Reshaping an antibody Fv against a Bacillales thioredoxin

A tryptophan near the start of the chain is the one aromatic landmark of its kind at this site on a thioredoxin from Bacillales. Around it lie a short helix, several loops and the beginning of a strand. The binder is an antibody Fv, with VH and VL each numbered sequentially. All structures and binding changes here come from computation, not experiment.

Target sequence: METWTREQWETVMHDSSKALFYLYTPICGTCMVASKMMEVIHAMRKSIPMGKADLNYIEDLAVDYQIESVPCLLIAEDGVIKEKIYAFQSVPHLLEKIG

Starting Fv: VH: QVQLQESGAELVRPGASVKLSCKASGYTFTRHTMNWVKQRPGQGLEWIGNIIIVIDMVNYNQKFKDKATLTVDKSSNTAYIQLSSPTSEDSAVYYCTRQDGYIFYWGQGTTLTVSA VL: DIQLTQSPALMSASPGEKVTMTCSASSSVSDSYWYQQKPRSSPKPWIYLTNKLESGVPARFSGSGSGTSYSLTISSMEAEDAATYYCQQQSSDPPTFGGGTKLELK

At the outset, VH CDR-H2 covers the target's Trp4, Val12 and Pro49, while CDR-H3 runs along its His14 to Ser17 and reaches Asp78.

The first step puts threonine in place of VH Val54, proline in place of VH Ile55, aspartate in place of VH Asn59 and asparagine in place of VL Asp93. Val54 rests on the target's Gln8 and Thr11, with a backbone hydrogen bond to Gln8, and Ile55 covers Trp4 and Val12. Asn59 grazes Ser47, and Asp93 has no lasting partner. The prediction is a far worse binder, with no reliable placement on the target. Proline may distort CDR-H2, but no swap can be singled out.

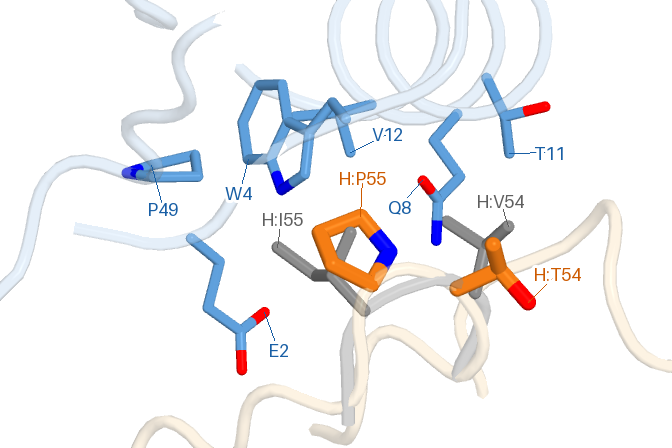
VH Pro55 and Thr54 on the starting pose near the target's Trp4, Gln8 and Val12, with old side chains gray, new ones orange and target residues blue. These views use one predicted model apiece and draw its polar contacts as dashes; the text follows the consensus of the predictions, so the two can differ.

Next, tyrosine goes in place of VH Val54, against the target's Gln8 and Thr11, and glutamine in place of the unpartnered VL Asp93. If these are introduced, the predicted verdict is severe impairment. Again no dependable pose emerges. Tyrosine could crowd the helix, though both steps so far change both positions. The starting design stays.

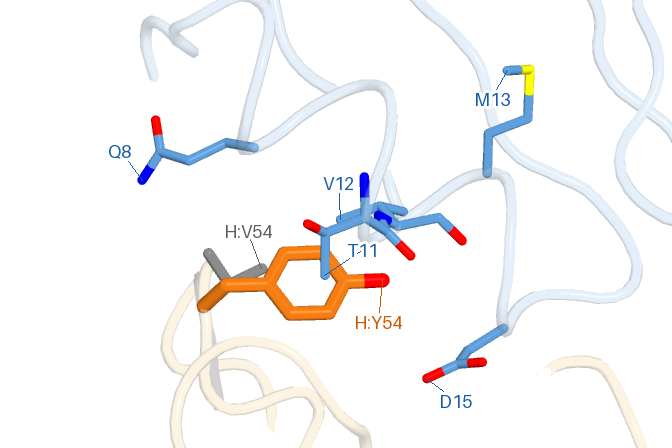
VH Tyr54 on the starting pose, beside the target's Gln8, Thr11 and Val12.

The third step puts asparagine in place of VH Arg31, which forms a salt bridge with the target's Glu7, and glycine in place of VL Gln90, which brushes Ser17. The model flags this pair as probably tighter, making it the best design so far. Asn31 gives up the bridge and only skims Thr11 and Asp15, while VL Asp93 gains a hydrogen bond to Ser17. Glycine may let CDR-L3 settle closer.

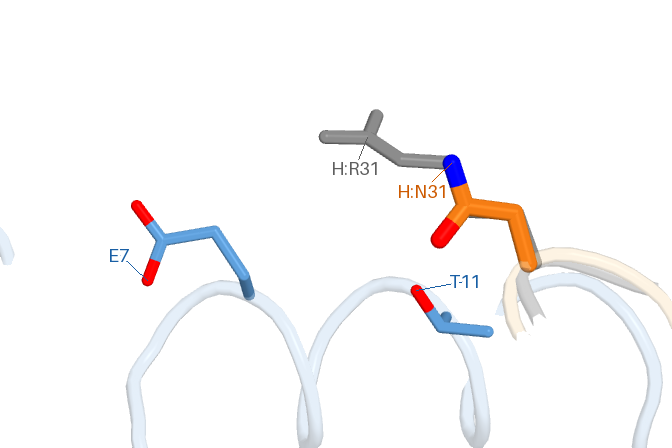
Asparagine in place of VH Arg31, near the target's Glu7 and Thr11.

Then VH receives arginine in place of the lightly engaged Asn31, leucine in place of Ile52, valine in place of Ile55 and glutamine in place of Tyr102. Ile52 lies on the target's Pro49, Ile55 covers Trp4 and Val12, and Tyr102 spans Ser16, Ser17 and Asp78, hydrogen bonding to Ser16 and Asp78. In this variant the modelled interaction is strengthened, and all four swaps carry forward. Arg31 regains Glu7, Leu52 adds Val12 and Val55 adds Gln8, while Gln102 makes only light contact. VH Asp100 also no longer sits close to the like-charged Asp15. Snugger packing and less repulsion may both contribute.

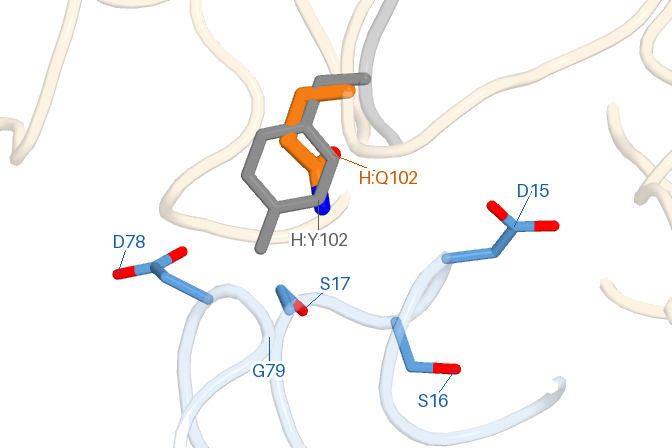
Glutamine in place of VH Tyr102, near the target's Asp15, Ser16, Ser17 and Asp78.

The fifth step is phenylalanine in place of VH Met57, which lies across the target's Ser47 and Pro49. This is probably a better binder, and it becomes the best design so far. The ring keeps those neighbours and reaches Ile48, although VH Thr33 loses its backbone bond to Asp15 and VH Leu52 leaves Val12. A broad, rigid ring plausibly covers this nonpolar patch better than flexible methionine.

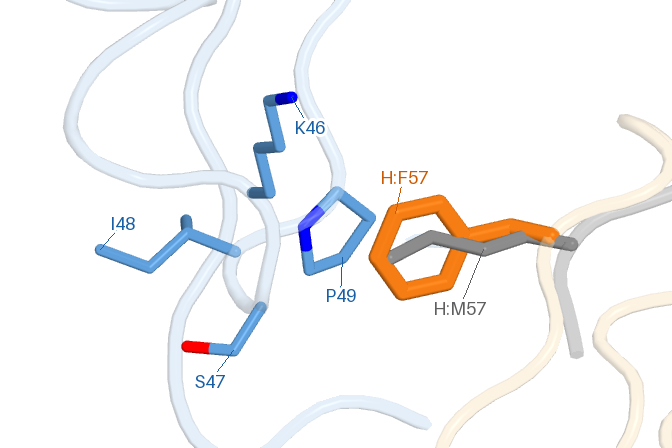
Phenylalanine in place of VH Met57, by the target's Ser47, Ile48 and Pro49.

Now proline goes in place of VL Gly90, which lightly meets the target's Ser17 and Asp78. If it is introduced, the expected verdict is impairment, so glycine stays. The contacts lost in the previous step return, but VL Asp93 loses its bond to Ser17 and VH Asp100 again approaches Asp15. Proline probably restricts the shape of CDR-L3.

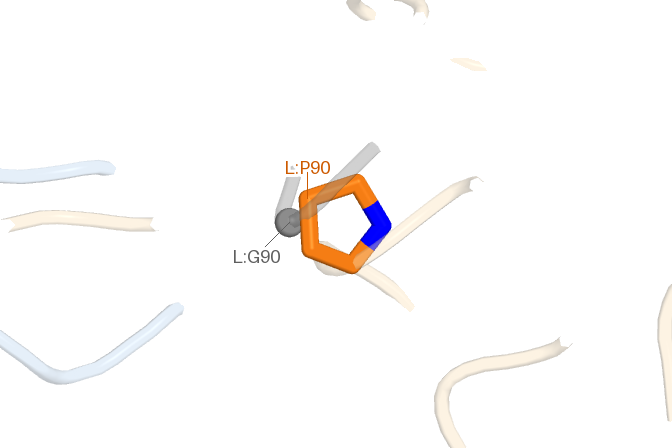
Proline in place of VL Gly90, with no target residue close enough to draw.

Leucine in place of VL Pro95 changes a CDR-L3 residue with no stable target contact. It is flagged as probably indistinguishable from the best design so far and is not kept. Leucine also stays clear of the target, which may explain the tolerance, while VL Ser30 picks up packing against Asp78.

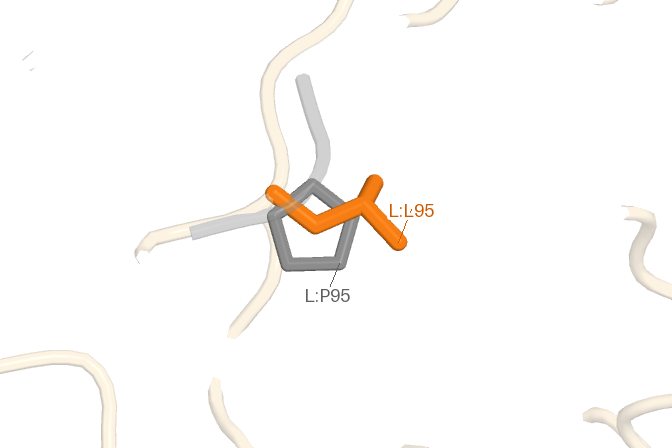
Leucine in place of VL Pro95, with no target residue in view.

The eighth step gives VH asparagine in place of Thr33, lysine in place of Phe57, glutamine in place of Asn59 and glutamine in place of Gly101. Thr33 hydrogen bonds to the target's Asp15, Phe57 covers Ser47 to Pro49, Asn59 grazes Ser47, and Gly101 bonds through its backbone to His14 and Asp15. The computed interaction is greatly weakened, and the variant is dropped. The Fv moves to another surface, touching the target's Thr25 to Thr30, Asn56, Tyr57 and Val70. Disturbing both the nonpolar patch and the Asp15 contacts probably undermines the original site.

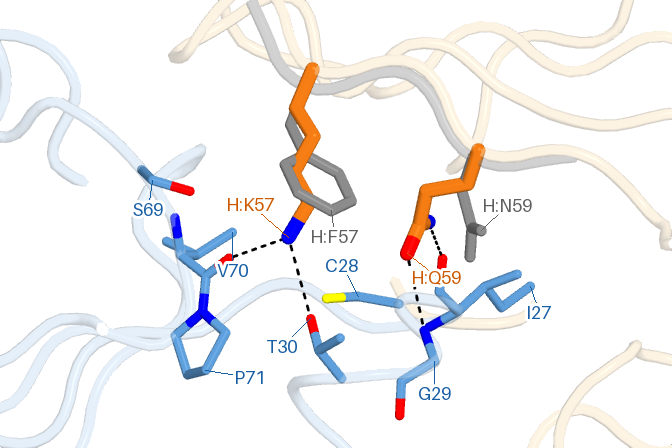
VH Lys57 and Gln59 overlaid with the earlier binder, near the target's Ile27 to Thr30 and Val70.

Next come threonine in place of VH Leu52, phenylalanine in place of VH Val55, lysine in place of VH Gly101 and asparagine in place of VL Ser30. Leu52 touches the target's Pro49, Val55 nestles among Trp4, Gln8 and Val12, Gly101 holds His14 and Asp15, and Ser30 hydrogen bonds to Asp78. The result is probably a much worse binder and is set aside. No trustworthy pose is found. Added bulk at 55 or 101 is a plausible but unproven cause.

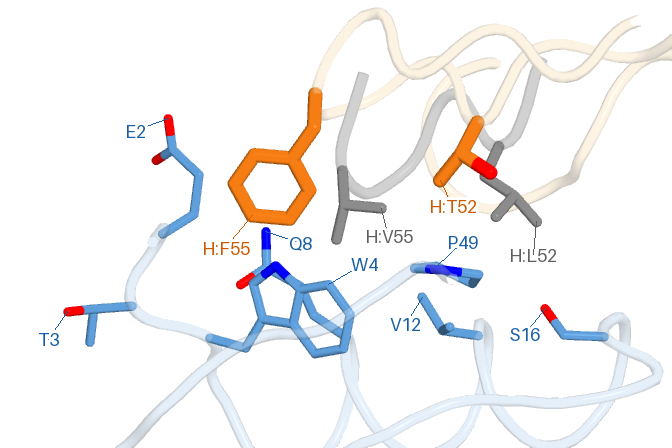
VH Phe55 and Thr52 on the earlier pose, near the target's Trp4, Val12 and Pro49.

The tenth step puts leucine in place of VH Phe57, asparagine in place of VH Gln99, asparagine in place of VL Ser30 and aspartate in place of VL Gly90. Phe57 covers the target's Pro49 patch, Gln99 bonds to the Asp15 backbone, Ser30 bonds to Asp78, and Gly90 skims Ser17 and Asp78. With these introduced, the predicted verdict is heavy impairment, and none is kept. The complex cannot be modelled with confidence, so the responsible swap is unknown.

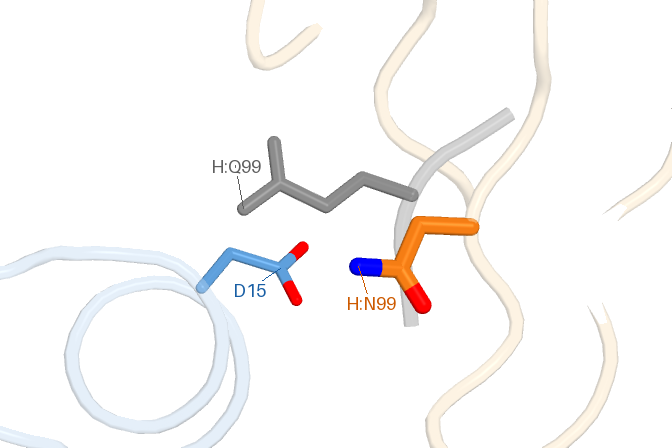
VH Asn99 on the earlier pose, beside the target's Asp15.

Glutamine in place of VL Gly90 restores the starting residue, at the fringe of the target's Ser17 and Asp78. The model flags it as probably far looser, so glycine remains. Its own contacts hardly change and VH gains some elsewhere, but VH Gln102 loses a hydrogen bond it has been making to the Asp15 backbone. The contacts explain little of so large a drop. Together with the proline result, it suggests an indirect need for glycine's small size or flexibility.

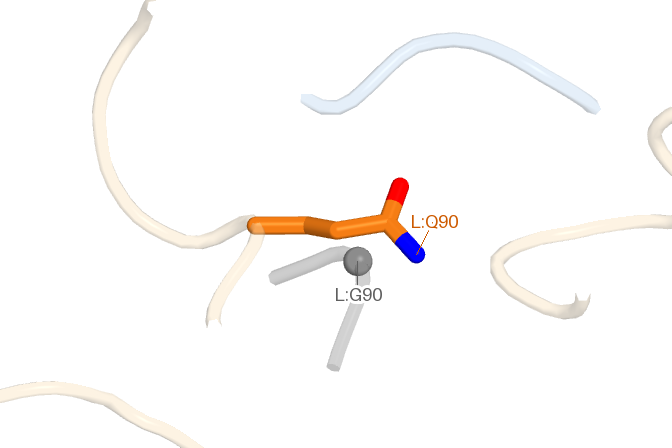
Glutamine in place of VL Gly90, with no target residue near enough to show.

The twelfth step puts proline in place of VH Gln102, which bonds to the target's Asp15 backbone, and leucine in place of VH Phe104, which has no regular target contact. Here the modelled interaction is sharply weakened, and the pair is discarded. Neither new residue holds the target. Proline cannot donate a hydrogen bond and may also bend CDR-H3.

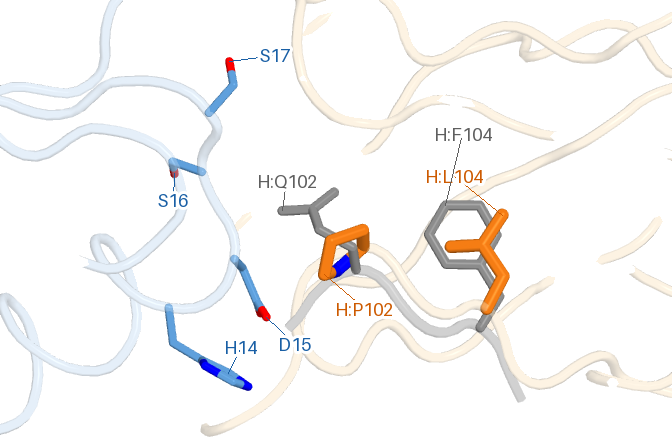
VH Pro102 and Leu104, with the target's His14 to Ser17.

Then leucine goes in place of VH Val55, among the target's Trp4, Gln8 and Val12, and methionine in place of VH Phe57, over Ser47 to Pro49. This is probably a far worse binder and is not adopted. Leu55 misses Gln8, Met57 keeps only Pro49, and hydrogen bonds from VH Val54 and Gln102 disappear. Methionine has already fared worse at 57, and the longer leucine may also push CDR-H2 off the helix.

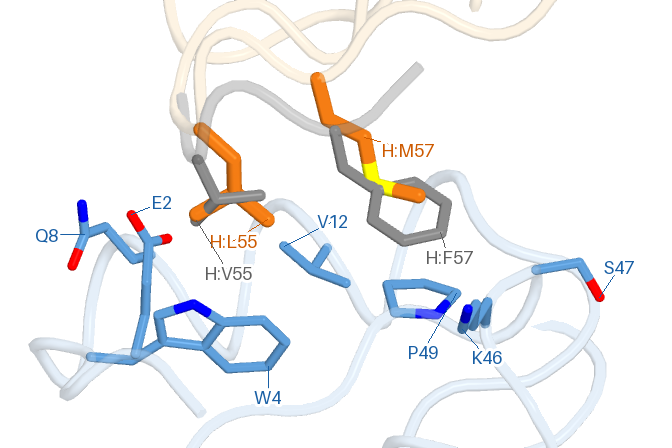
VH Leu55 and Met57, near the target's Trp4, Gln8, Val12 and Pro49.

Serine in place of VH Gln99 changes a residue that leans on the target's Asp15 and bonds to its backbone. If it is introduced, the computed verdict is a large impairment, so glutamine stays. Serine only grazes Asp15, and VH Gln102 loses its bond there too. Serine seems too short to bridge the gap.

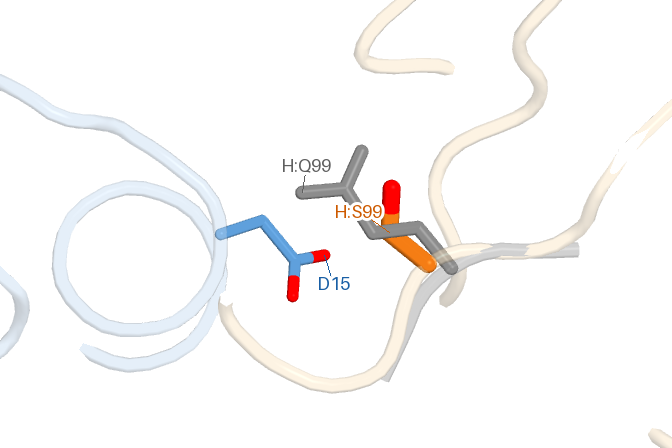
Serine in place of VH Gln99, beside the target's Asp15.

Leucine in place of VH Phe104 now appears alone, at a position without steady target contact. It is flagged as probably no different from the best design so far and is left out. Leucine makes no contact either. That points to Pro102 as the likely cause of the twelfth step's predicted loss.

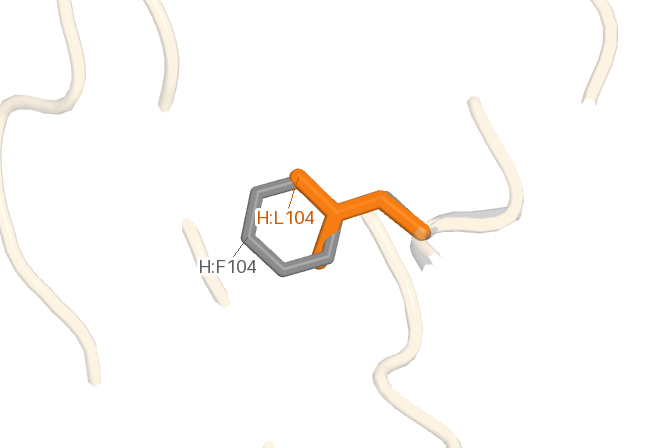
Leucine in place of VH Phe104, with no target residue within drawing range.

Arginine in place of VL Ser91 changes a CDR-L3 residue that brushes the target's Ser17 and Asp78. In this variant the predicted interaction is preserved, and serine stays. Arginine forms salt bridges with Glu77 and Asp78 but also approaches Lys82. That repulsion, and the cost of stripping water from charged groups, may cancel the gain.

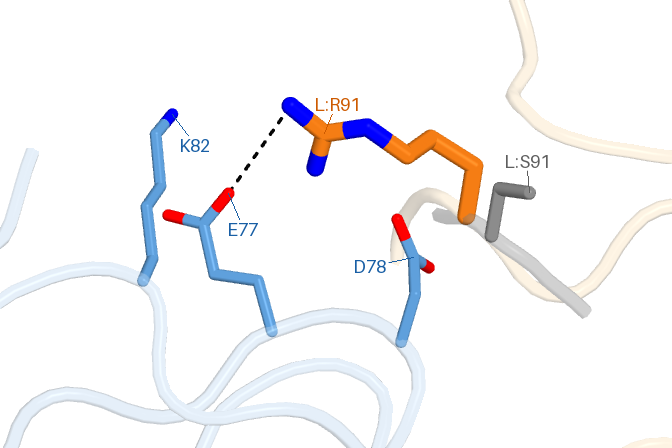
Arginine in place of VL Ser91, near the target's Glu77, Asp78 and Lys82.

The best design overall comes from the fifth step. It differs from the start by VH Leu52, Val55, Phe57 and Gln102 and VL Gly90, and is predicted to bind far better, in a confidently modelled pose.

Final Fv: VH: QVQLQESGAELVRPGASVKLSCKASGYTFTRHTMNWVKQRPGQGLEWIGNILIVVDFVNYNQKFKDKATLTVDKSSNTAYIQLSSPTSEDSAVYYCTRQDGQIFYWGQGTTLTVSA VL: DIQLTQSPALMSASPGEKVTMTCSASSSVSDSYWYQQKPRSSPKPWIYLTNKLESGVPARFSGSGSGTSYSLTISSMEAEDAATYYCQQGSSDPPTFGGGTKLELK

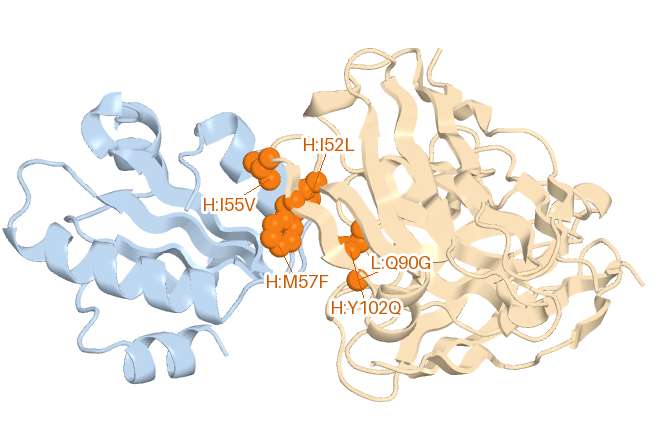
The final complex, with the target pale blue, the Fv pale orange and side chains that differ from the start as orange spheres.

For this target, the predictions favor nonpolar packing from CDR-H2: an aromatic ring at VH 57 over the target's Ser47 to Pro49, leucine at 52, and compact valines at 54 and 55 against Trp4 and the adjoining helix. Phenylalanine has the clearest support, since the other three are never varied alone. Around the target's His14 and Asp15, the predictions favor hydrogen bonds from VH Thr33, Asp100, the Gly101 backbone and glutamines at 99 and 102, with length mattering at 99. VL does best with glycine at 90, while Ser30 and Asp93 bond to the target's Asp78 and Ser17.

The predictions argue against shortening VH Gln99, against proline at VH 102 or VL 90 and, less surely, against extra bulk at VH 54, 55 or 101. New salt bridges from VL 91 bring no expected gain, nor does leucine at VL 95 or VH 104.